Interviewer: What surface of the target does this binder cover?

Designer: A stretch of loops and a neighbouring helix on a pyridine nucleotide-disulfide oxidoreductase from Bacillaceae. The binder, a 76-residue miniprotein, meets it mainly with its first and fourth helices. All the structures and outcomes here are computed, not measured.

Interviewer: The target sequence is: MIDTVIIGGGPAGLSAALVLGRGKRSVTLFDDANPRNQVTQHSHGYLTQDGVTPTQFRQKALADLRNYPSIKWEQQQVKAIEKRGDGTFKVKTEKTELVARKILLATGLKDVLPDVPDIHDYYGTSLFPCPFCDGWELKDQPLVVISENDHASMFTTLITNWSRDLVLATNGKSVLSTEQKEAFAARNIQVIEEKIQALKGKDGQLHQVQFTNGLVLERSAGFVTCTLKQASLLANRLGCKENENGGYETDGFGQTTVSGVYATGDMTMNQAPQLILAAADGSMVAASIVKALAFEDFETNVAVH

The starting binder is: GMSIFDQAKEVNRLVQYGQLREAAELLEQMAREHPSYREALEEMAAYVRERLDAGSPKERNAIFMSLKYMFHALLI

Modelled complex:
């Protein structure tokens, strides 16, 4: 029986594993073997790790975890988790079946892109979701902002911090007030409400945006408003309740509405989906799990080895 | 009797469901019941009382996150 099984090998899961291992707890971390879930080549804004690839981050984290013998890392997809009658959990992968006292879900979010032809060919290379992550590399370039919702004005305004050569494309949506359009026009920011017909470029590098009315604009990169959805259904299948933000509700110490099941990182949707914030949350939730396990063991007089 | 940890979970639940007055009242009760934490709990109650008009999910989430970090510092 494992004290905690962690699902998800991103910053939150890896950080939690470190804290649990230092807490003398047995941990098995299951990491998704699908690297195609990682579209960004480099990550920015995590001090000492600025510009790190997802692979480099994982390798450095695994080196830290090797100092703690109670931690096991497994590159397998978790297929099912079943809560047992005694309050423990059966965790099934393709090759492994384990029993755990606690479950920690760190399964993250998936970016859902707007319905724009070929957008997936550019996303992660020249079209990005966050100016704090990629704005530096794109500073002062001719950028397109692709945003279909009522936050488009605020998003475009924020992006002016990195480049003032902007076009806002709402892809067939009318989401700006007359006042907002006038404010952008006064600053030479064109708002285009026509649908995007095509994105053109080479090797993921954007060059042009083409619209259904025949308009063609040369843009070298851009920012895209994405919808964020849960990357995994494991919490849903366990019966974990969602909060009003579309994340999973927790008790403030990481436990979901299902006793013994914890959630950390981006899947709670309580904060911005950044590496450093996910890692910090993973550390906090892991400390709460160690405390819960210690108090349970004390109450049972530790009849278990 | 509810432990201080169980009371903190209830405060967090009340905030998430928009019951901010009830959350502040529970924090004030906790301050009276737990003298070692009185000053911190009174400050947390005042923080919530200054925000009783928070009506949006985003506003409630901001309060929840602040209390989460404060409780972690006090209790973990």
């Amino acid at each position: 029986m494992i004290d905690t099984v962690i699902i998800g090998g991103g910053p939150a899961g890896l950080s939690a594993a470190l804290v649990l291992g230092r807490g003398k707890r047995s941990v098995t971390l299951f990491d998704d073997a699908n690297p195609r879930n990682q579209v960004t080549q480099h990550s920015h804004g995590y001090l000492t790790q600025d510009g790190v690839t997802p692979t480099q981050f994982r390798q450095k984290a695994l080196a830290d975890l090797r100092n703690y013998p109670s931690i096991k890392w497994e590159q397998q997809q978790v297929k099912a988790i079943e809560k047992r009658g005694d309050g423990t959990f059966k965790v099934k992968t393709e090759k492994t079946e384990l029993v755990a006292r606690k479950i920690l879900l760190a399964t993250g979010l998936k970016d859902v892109l707007p319905d724009v032809p070929d957008i997936h060919d550019y996303y992660g290379t020249s079209l990005f979701p966050c100016p704090f992550c990629d704005g530096w590399e794109l500073k002062d370039q001719p950028l397109v902002v692709i945003s279909e919702n009522d936050h488009a004005s605020m998003f475009t305004t924020l992006i002016t911090n990195w480049s003032r050569d902007l076009v806002l494309a709402t892809n067939g949506k009318s989401v700006l007030s007359t006042e907002q359009k006038e404010a952008f026009a006064a600053r030479n920011i064109q708002v285009i409400e026509e649908k995007i017909q095509a994105l053109k470029g080479k090797d993921g590098q954007l060059h042009q945006v083409q619209f259904t009315n025949g308009l063609v604009l040369e843009r070298s990169a851009g920012f895209v408003t994405c919808t964020l959805k849960q990357a995994s259904l494991l919490a849903n299948r366990l019966g974990c309740k969602e909060n009003e933000n579309g994340g999973y509700e927790t008790d403030g110490f990481g436990q979901t509405t299902v006793s013994g099941v914890y959630a950390t990182g981006d899947m709670t949707m309580n904060q911005a989906p950044q590496l450093i914030l996910a890692a910090a949350d993973g550390s906090m939730v892991a400390a709460s799990i160690v405390k819960a396990l210690a108090f349970e063991d004390f109450e049972t007089n530790v009849a278990v080895h | 009797g509810m432990s201080i940890f169980d009371q903190a979970k209830e405060v967090n639940r009340l905030v998430q469901y928009g019951q901010l007055r009830e959350a502040a009242e529970l924090l004030e009760q906790m301050a009276r019941e737990h003298p070692s934490y009185r000053e911190a709990l009174e400050e947390m109650a005042a923080y919530v009382r200054e925000r009783l008009d928070a009506g949006s999910p985003k506003e409630r989430n901001a309060i929840f996150m602040s209390l989460k970090y404060m409780f972690h510092a006090l209790l973990i």

Is predicted binding worse or better with Lys68Trp? The binder's Lys68 forms a salt bridge with target Asp281 and rests against Gly252 and Met284.

Designer: Far worse, and the model cannot place the binder reliably. Tryptophan gives up the charge pairing and probably crowds a site suited to a slender side chain. The starting design remains the current lead.

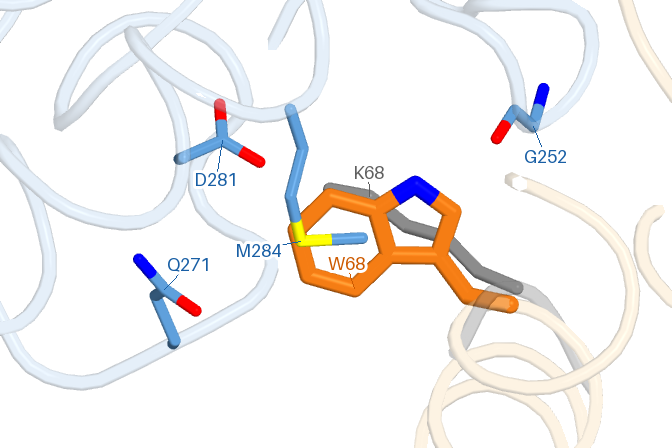
Lys68Trp overlaid on the starting pose near target Gly252, Asp281 and Met284, with the old side chain gray, the new one orange and target residues blue. These views use one predicted model apiece and draw its polar contacts as dashes; a bond that most other predictions lack is treated as absent in the text.

Interviewer: Ile76, the binder's last residue, touches target Phe253. What's the verdict on Ile76Phe?

Designer: Neutral: predicted binding is about the same, so it isn't adopted. The ring keeps Phe253 and reaches target Ala287, Ser288 and Lys291, but the backbone of binder Leu75 loses its hydrogen bond to Lys291. Gain and loss may cancel.

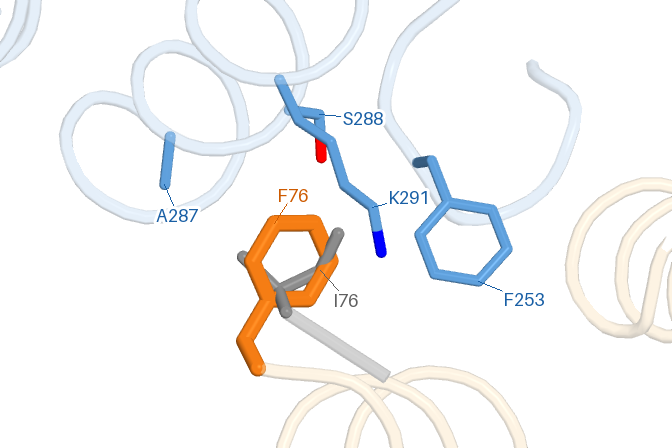
Ile76Phe beside target Phe253, Ala287, Ser288 and Lys291.

Interviewer: Binder Gln16 hydrogen-bonds to the backbone of target Thr250, while binder Tyr69 hydrogen-bonds to Gln271 and leans on Met284. Would Gln16Thr + Tyr69Leu make a stronger or weaker binder?

Designer: Much weaker, the model predicts, with no dependable pose. Threonine may be too short to reach that backbone, and leucine has no hydroxyl for Gln271. Since they change together, I can't divide the blame.

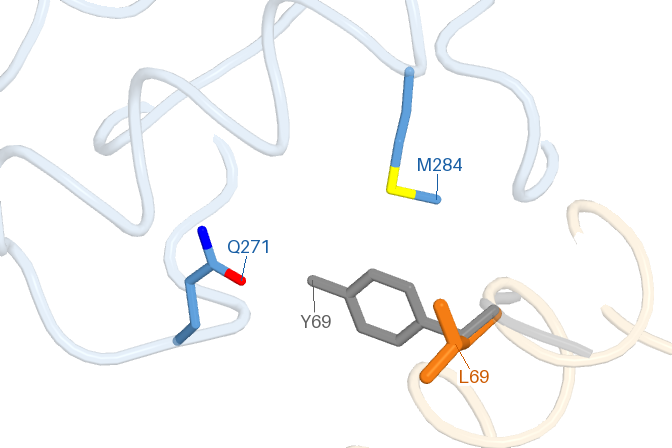
Tyr69Leu overlaid on the starting pose, with target Gln271 and Met284.

Interviewer: The binder's Phe64 lies against target Gly252 and Asn270. Does binding come out worse or better with Phe64Thr?

Designer: Far worse in the prediction, and the placement becomes uncertain. Glycine has no side chain, so a flat ring can settle close to its backbone. Little threonine probably leaves that surface uncovered.

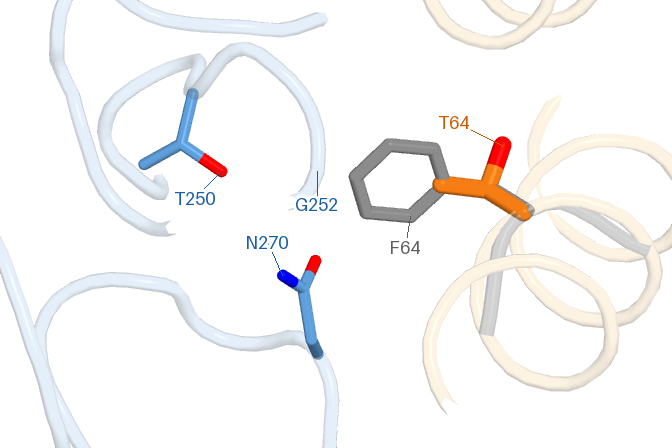
Phe64Thr near target Thr250, Gly252 and Asn270.

Interviewer: Binder Phe5 only grazes target Phe253. What's the verdict on Phe5Trp?

Designer: Neutral, with computed binding essentially unchanged. The larger ring meets both Phe253 and Lys291, but binder Ile76 slips off Phe253, and binder Asn61 sits less snugly against target Asn270. That looks like an even trade, and the starting design stays.

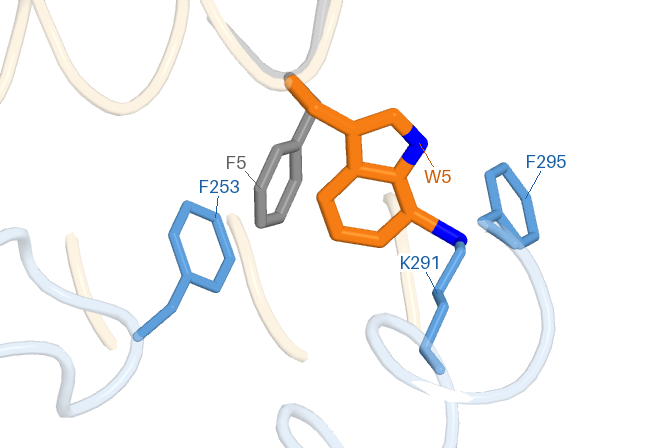
Phe5Trp with target Phe253, Lys291 and Phe295.

Interviewer: Back to binder Lys68 and its salt bridge with target Asp281. Would you call Lys68Arg stronger or weaker?

Designer: Neither; it's predicted to be comparable, so lysine stays. Arginine keeps the salt bridge and the contacts with Gly252 and Met284. Set beside the tryptophan result, this suggests the site wants a long, flexible, positive side chain.

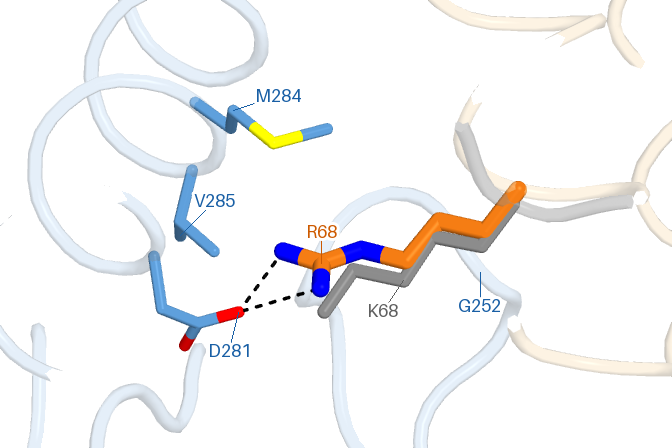
Lys68Arg among target Gly252, Asp281, Met284 and Val285.

Interviewer: Is binding expected to be worse or better with Gln16Lys, at the binder residue that bonds to the backbone of target Thr250?

Designer: Worse, and the modelled pose is unreliable. Lysine has the reach, but its charged tip may be a poor substitute for a neutral amide against that backbone. Glutamine stays.

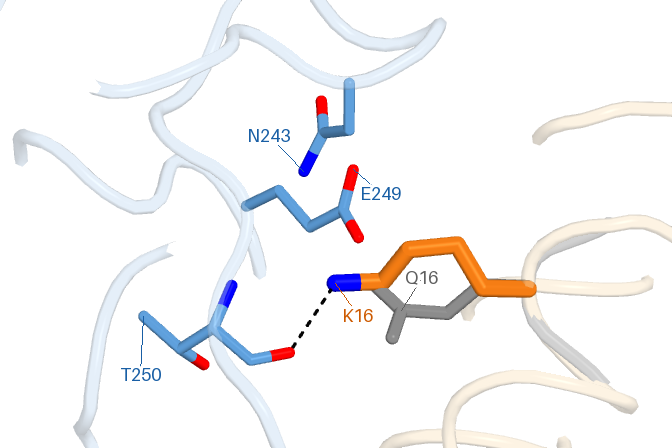
Gln16Lys near target Asn243, Glu249 and Thr250.

Interviewer: Binder Asn12 hydrogen-bonds to the backbone of target Asp251, and binder Arg60 forms a salt bridge with Glu244. What's the verdict on Asn12Tyr + Arg60Asn?

Designer: Unfavourable, with weaker predicted binding and no trustworthy pose. Asparagine at 60 cannot pair charges with Glu244, and tyrosine changes the size and chemistry of position 12. Either could be responsible, and neither is kept.

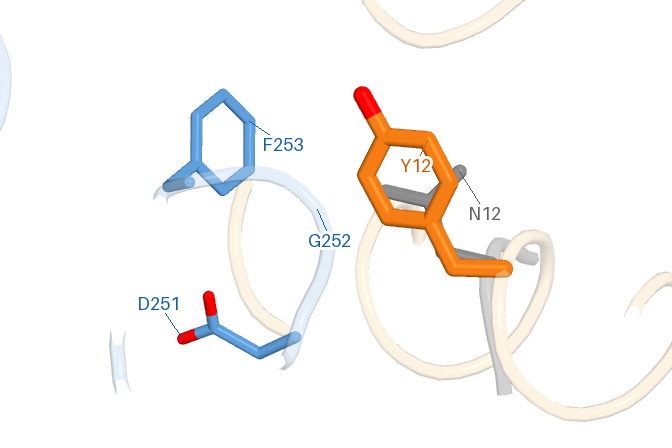
Asn12Tyr beside target Asp251, Gly252 and Phe253.

Interviewer: Take binder Phe5, at the edge of target Phe253, and Ile76, which touches it. Would Phe5Trp + Ile76Phe be stronger or weaker?

Designer: Stronger, by the prediction, and this becomes the current lead. Trp5 contacts Phe253 and Lys291, while Phe76 spans those plus Ala287 and Ser288. Binder Tyr17 also settles against target Glu249, though Leu75 again loses its backbone hydrogen bond.

Neither mutation helps alone. Perhaps the rings, coming from opposite ends of the binder, together enclose Phe253 and the hydrocarbon stem of Lys291 well enough to outweigh that loss.

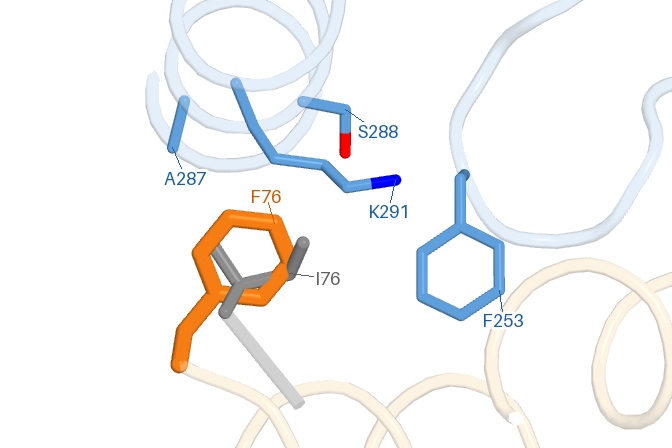
Ile76Phe in the double mutant, with target Phe253, Ala287, Ser288 and Lys291.

Interviewer: In the current lead, Asn12 touches target Asp251 and hydrogen-bonds to its backbone. Is predicted binding worse or better with Asn12Phe?

Designer: Better, so Phe12 joins Trp5 and Phe76 in the current lead. The hydrogen bond goes, and binder Lys68 loses touch with Gly252, but the ring lies along target Asp251, Gly252 and Phe253. Covering that loop seems to be worth more than the bond.

So the earlier setback with tyrosine probably isn't about having a ring here. It could reflect the hydroxyl, the accompanying Arg60Asn or the different background.

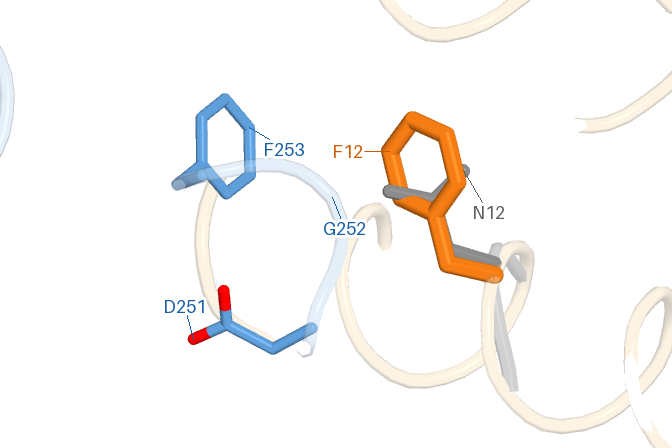
Asn12Phe with target Asp251, Gly252 and Phe253.

Interviewer: Binder Phe64 covers target Gly252 and Asn270, and binder Leu75 now touches Phe253. What's the verdict on Phe64Glu + Leu75Phe?

Designer: Very unfavourable: predicted binding is far weaker, the pose is unresolved, and the pair is dropped. I suspect glutamate, which puts a negative charge by an already acidic loop and, like threonine, removes the ring. But crowding by Phe75 can't be excluded.

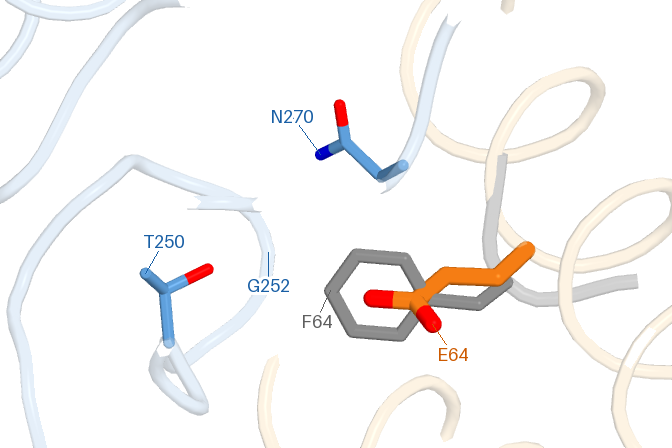
Phe64Glu near target Thr250, Gly252 and Asn270.

Interviewer: Leu14, in the binder's first helix, has no consistent contact with the target. Would Leu14Arg be stronger or weaker?

Designer: Neither; computed binding is comparable, and leucine stays. Arginine doesn't engage the target either, which probably explains the indifference.

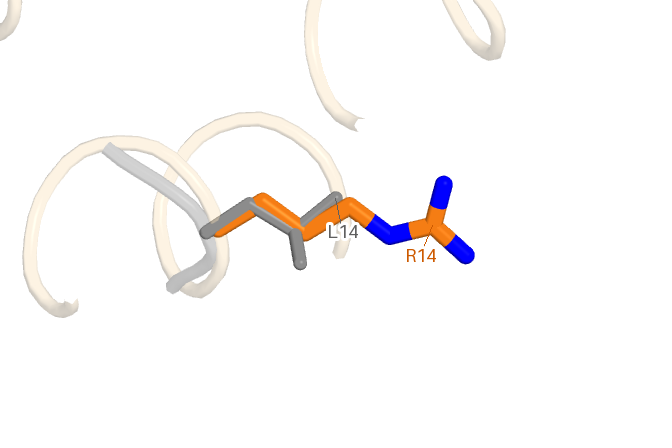
Leu14Arg, with no target residue close enough to draw.

Interviewer: Met70, in the binder's fourth helix, also makes no lasting contact with the target. Is binding worse or better with Met70Arg?

Designer: Better, in the prediction, and Arg70 is carried into the current lead. It makes no lasting contact either, so the contacts don't explain the gain. An effect on the binder's own helix or overall charge is only a guess.

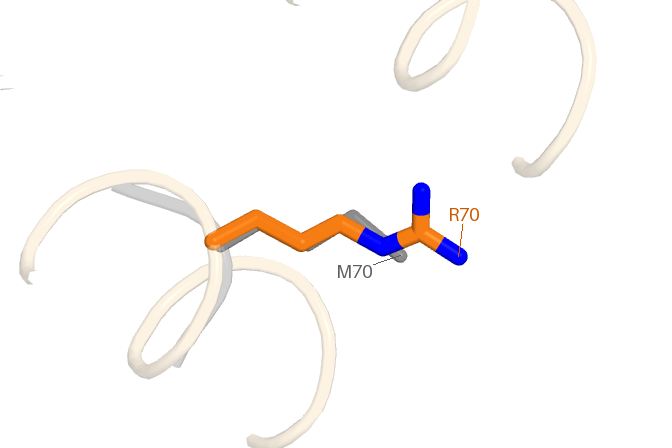
Met70Arg, with no target residue within drawing range.

Interviewer: Binder Trp5 sits against target Phe253 and Lys291. What's the verdict on reverting it with Trp5Phe?

Designer: Unfavourable, with weaker predicted binding, so tryptophan stays. Phenylalanine touches the same residues here, but presumably covers them less fully. That fits the idea that the larger ring pays off once Phe76 is present.

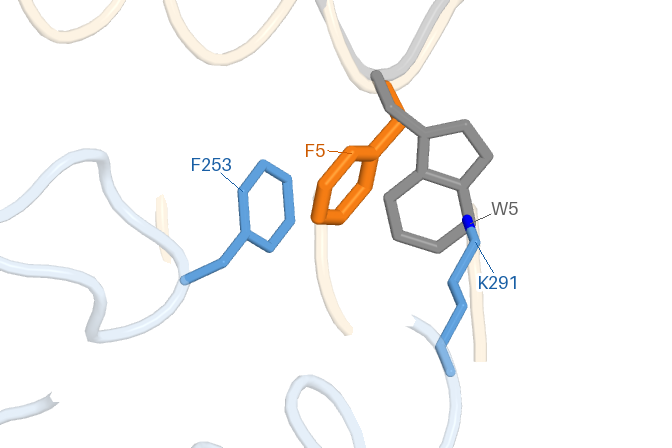
Trp5Phe beside target Phe253 and Lys291.

Interviewer: Which design comes out best overall?

Designer: The one with Phe5Trp + Asn12Phe + Met70Arg + Ile76Phe. It is predicted to bind far better than the start, and its interface is modelled with confidence.

Its sequence is: GMSIWDQAKEVFRLVQYGQLREAAELLEQMAREHPSYREALEEMAAYVRERLDAGSPKERNAIFMSLKYRFHALLF

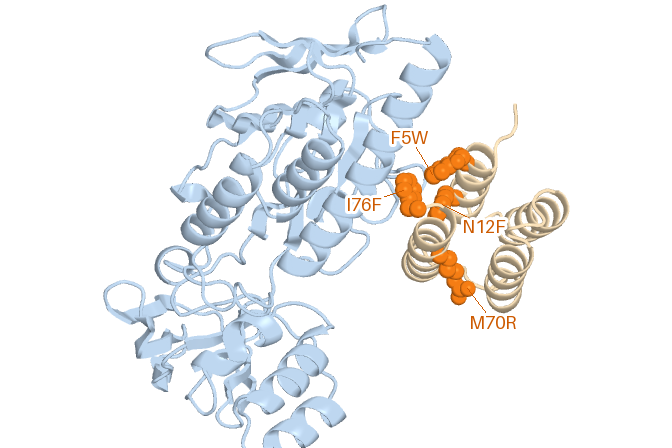
The final complex, with the target pale blue, the binder pale orange and the side chains that differ from the start as orange spheres.

Interviewer: What does this target want from a binder?

Designer: The predictions favour broad nonpolar cover around target Phe253. That means rings at binder positions 5 and 76 together, reaching toward Lys291, and phenylalanines at 12 and 64 over the loop around Gly252. Binder Ala8, Phe71 and Leu75 also surround Phe253.

They favour matched polar partners alongside: lysine or arginine at 68 for target Asp281, and glutamine at 16 for the Thr250 backbone. The best design also keeps Arg60 for Glu244 and Tyr69 for Gln271, though those are only changed in pairs. Lys9, Tyr17 and Asn61 add polar contacts that go untested, and Arg70 helps for reasons unknown.

The predictions argue against a bulky, uncharged ring at 68, lysine at 16 and giving up the ring at 64. They also caution against dismissing a neutral mutation before trying it with a partner on the same patch.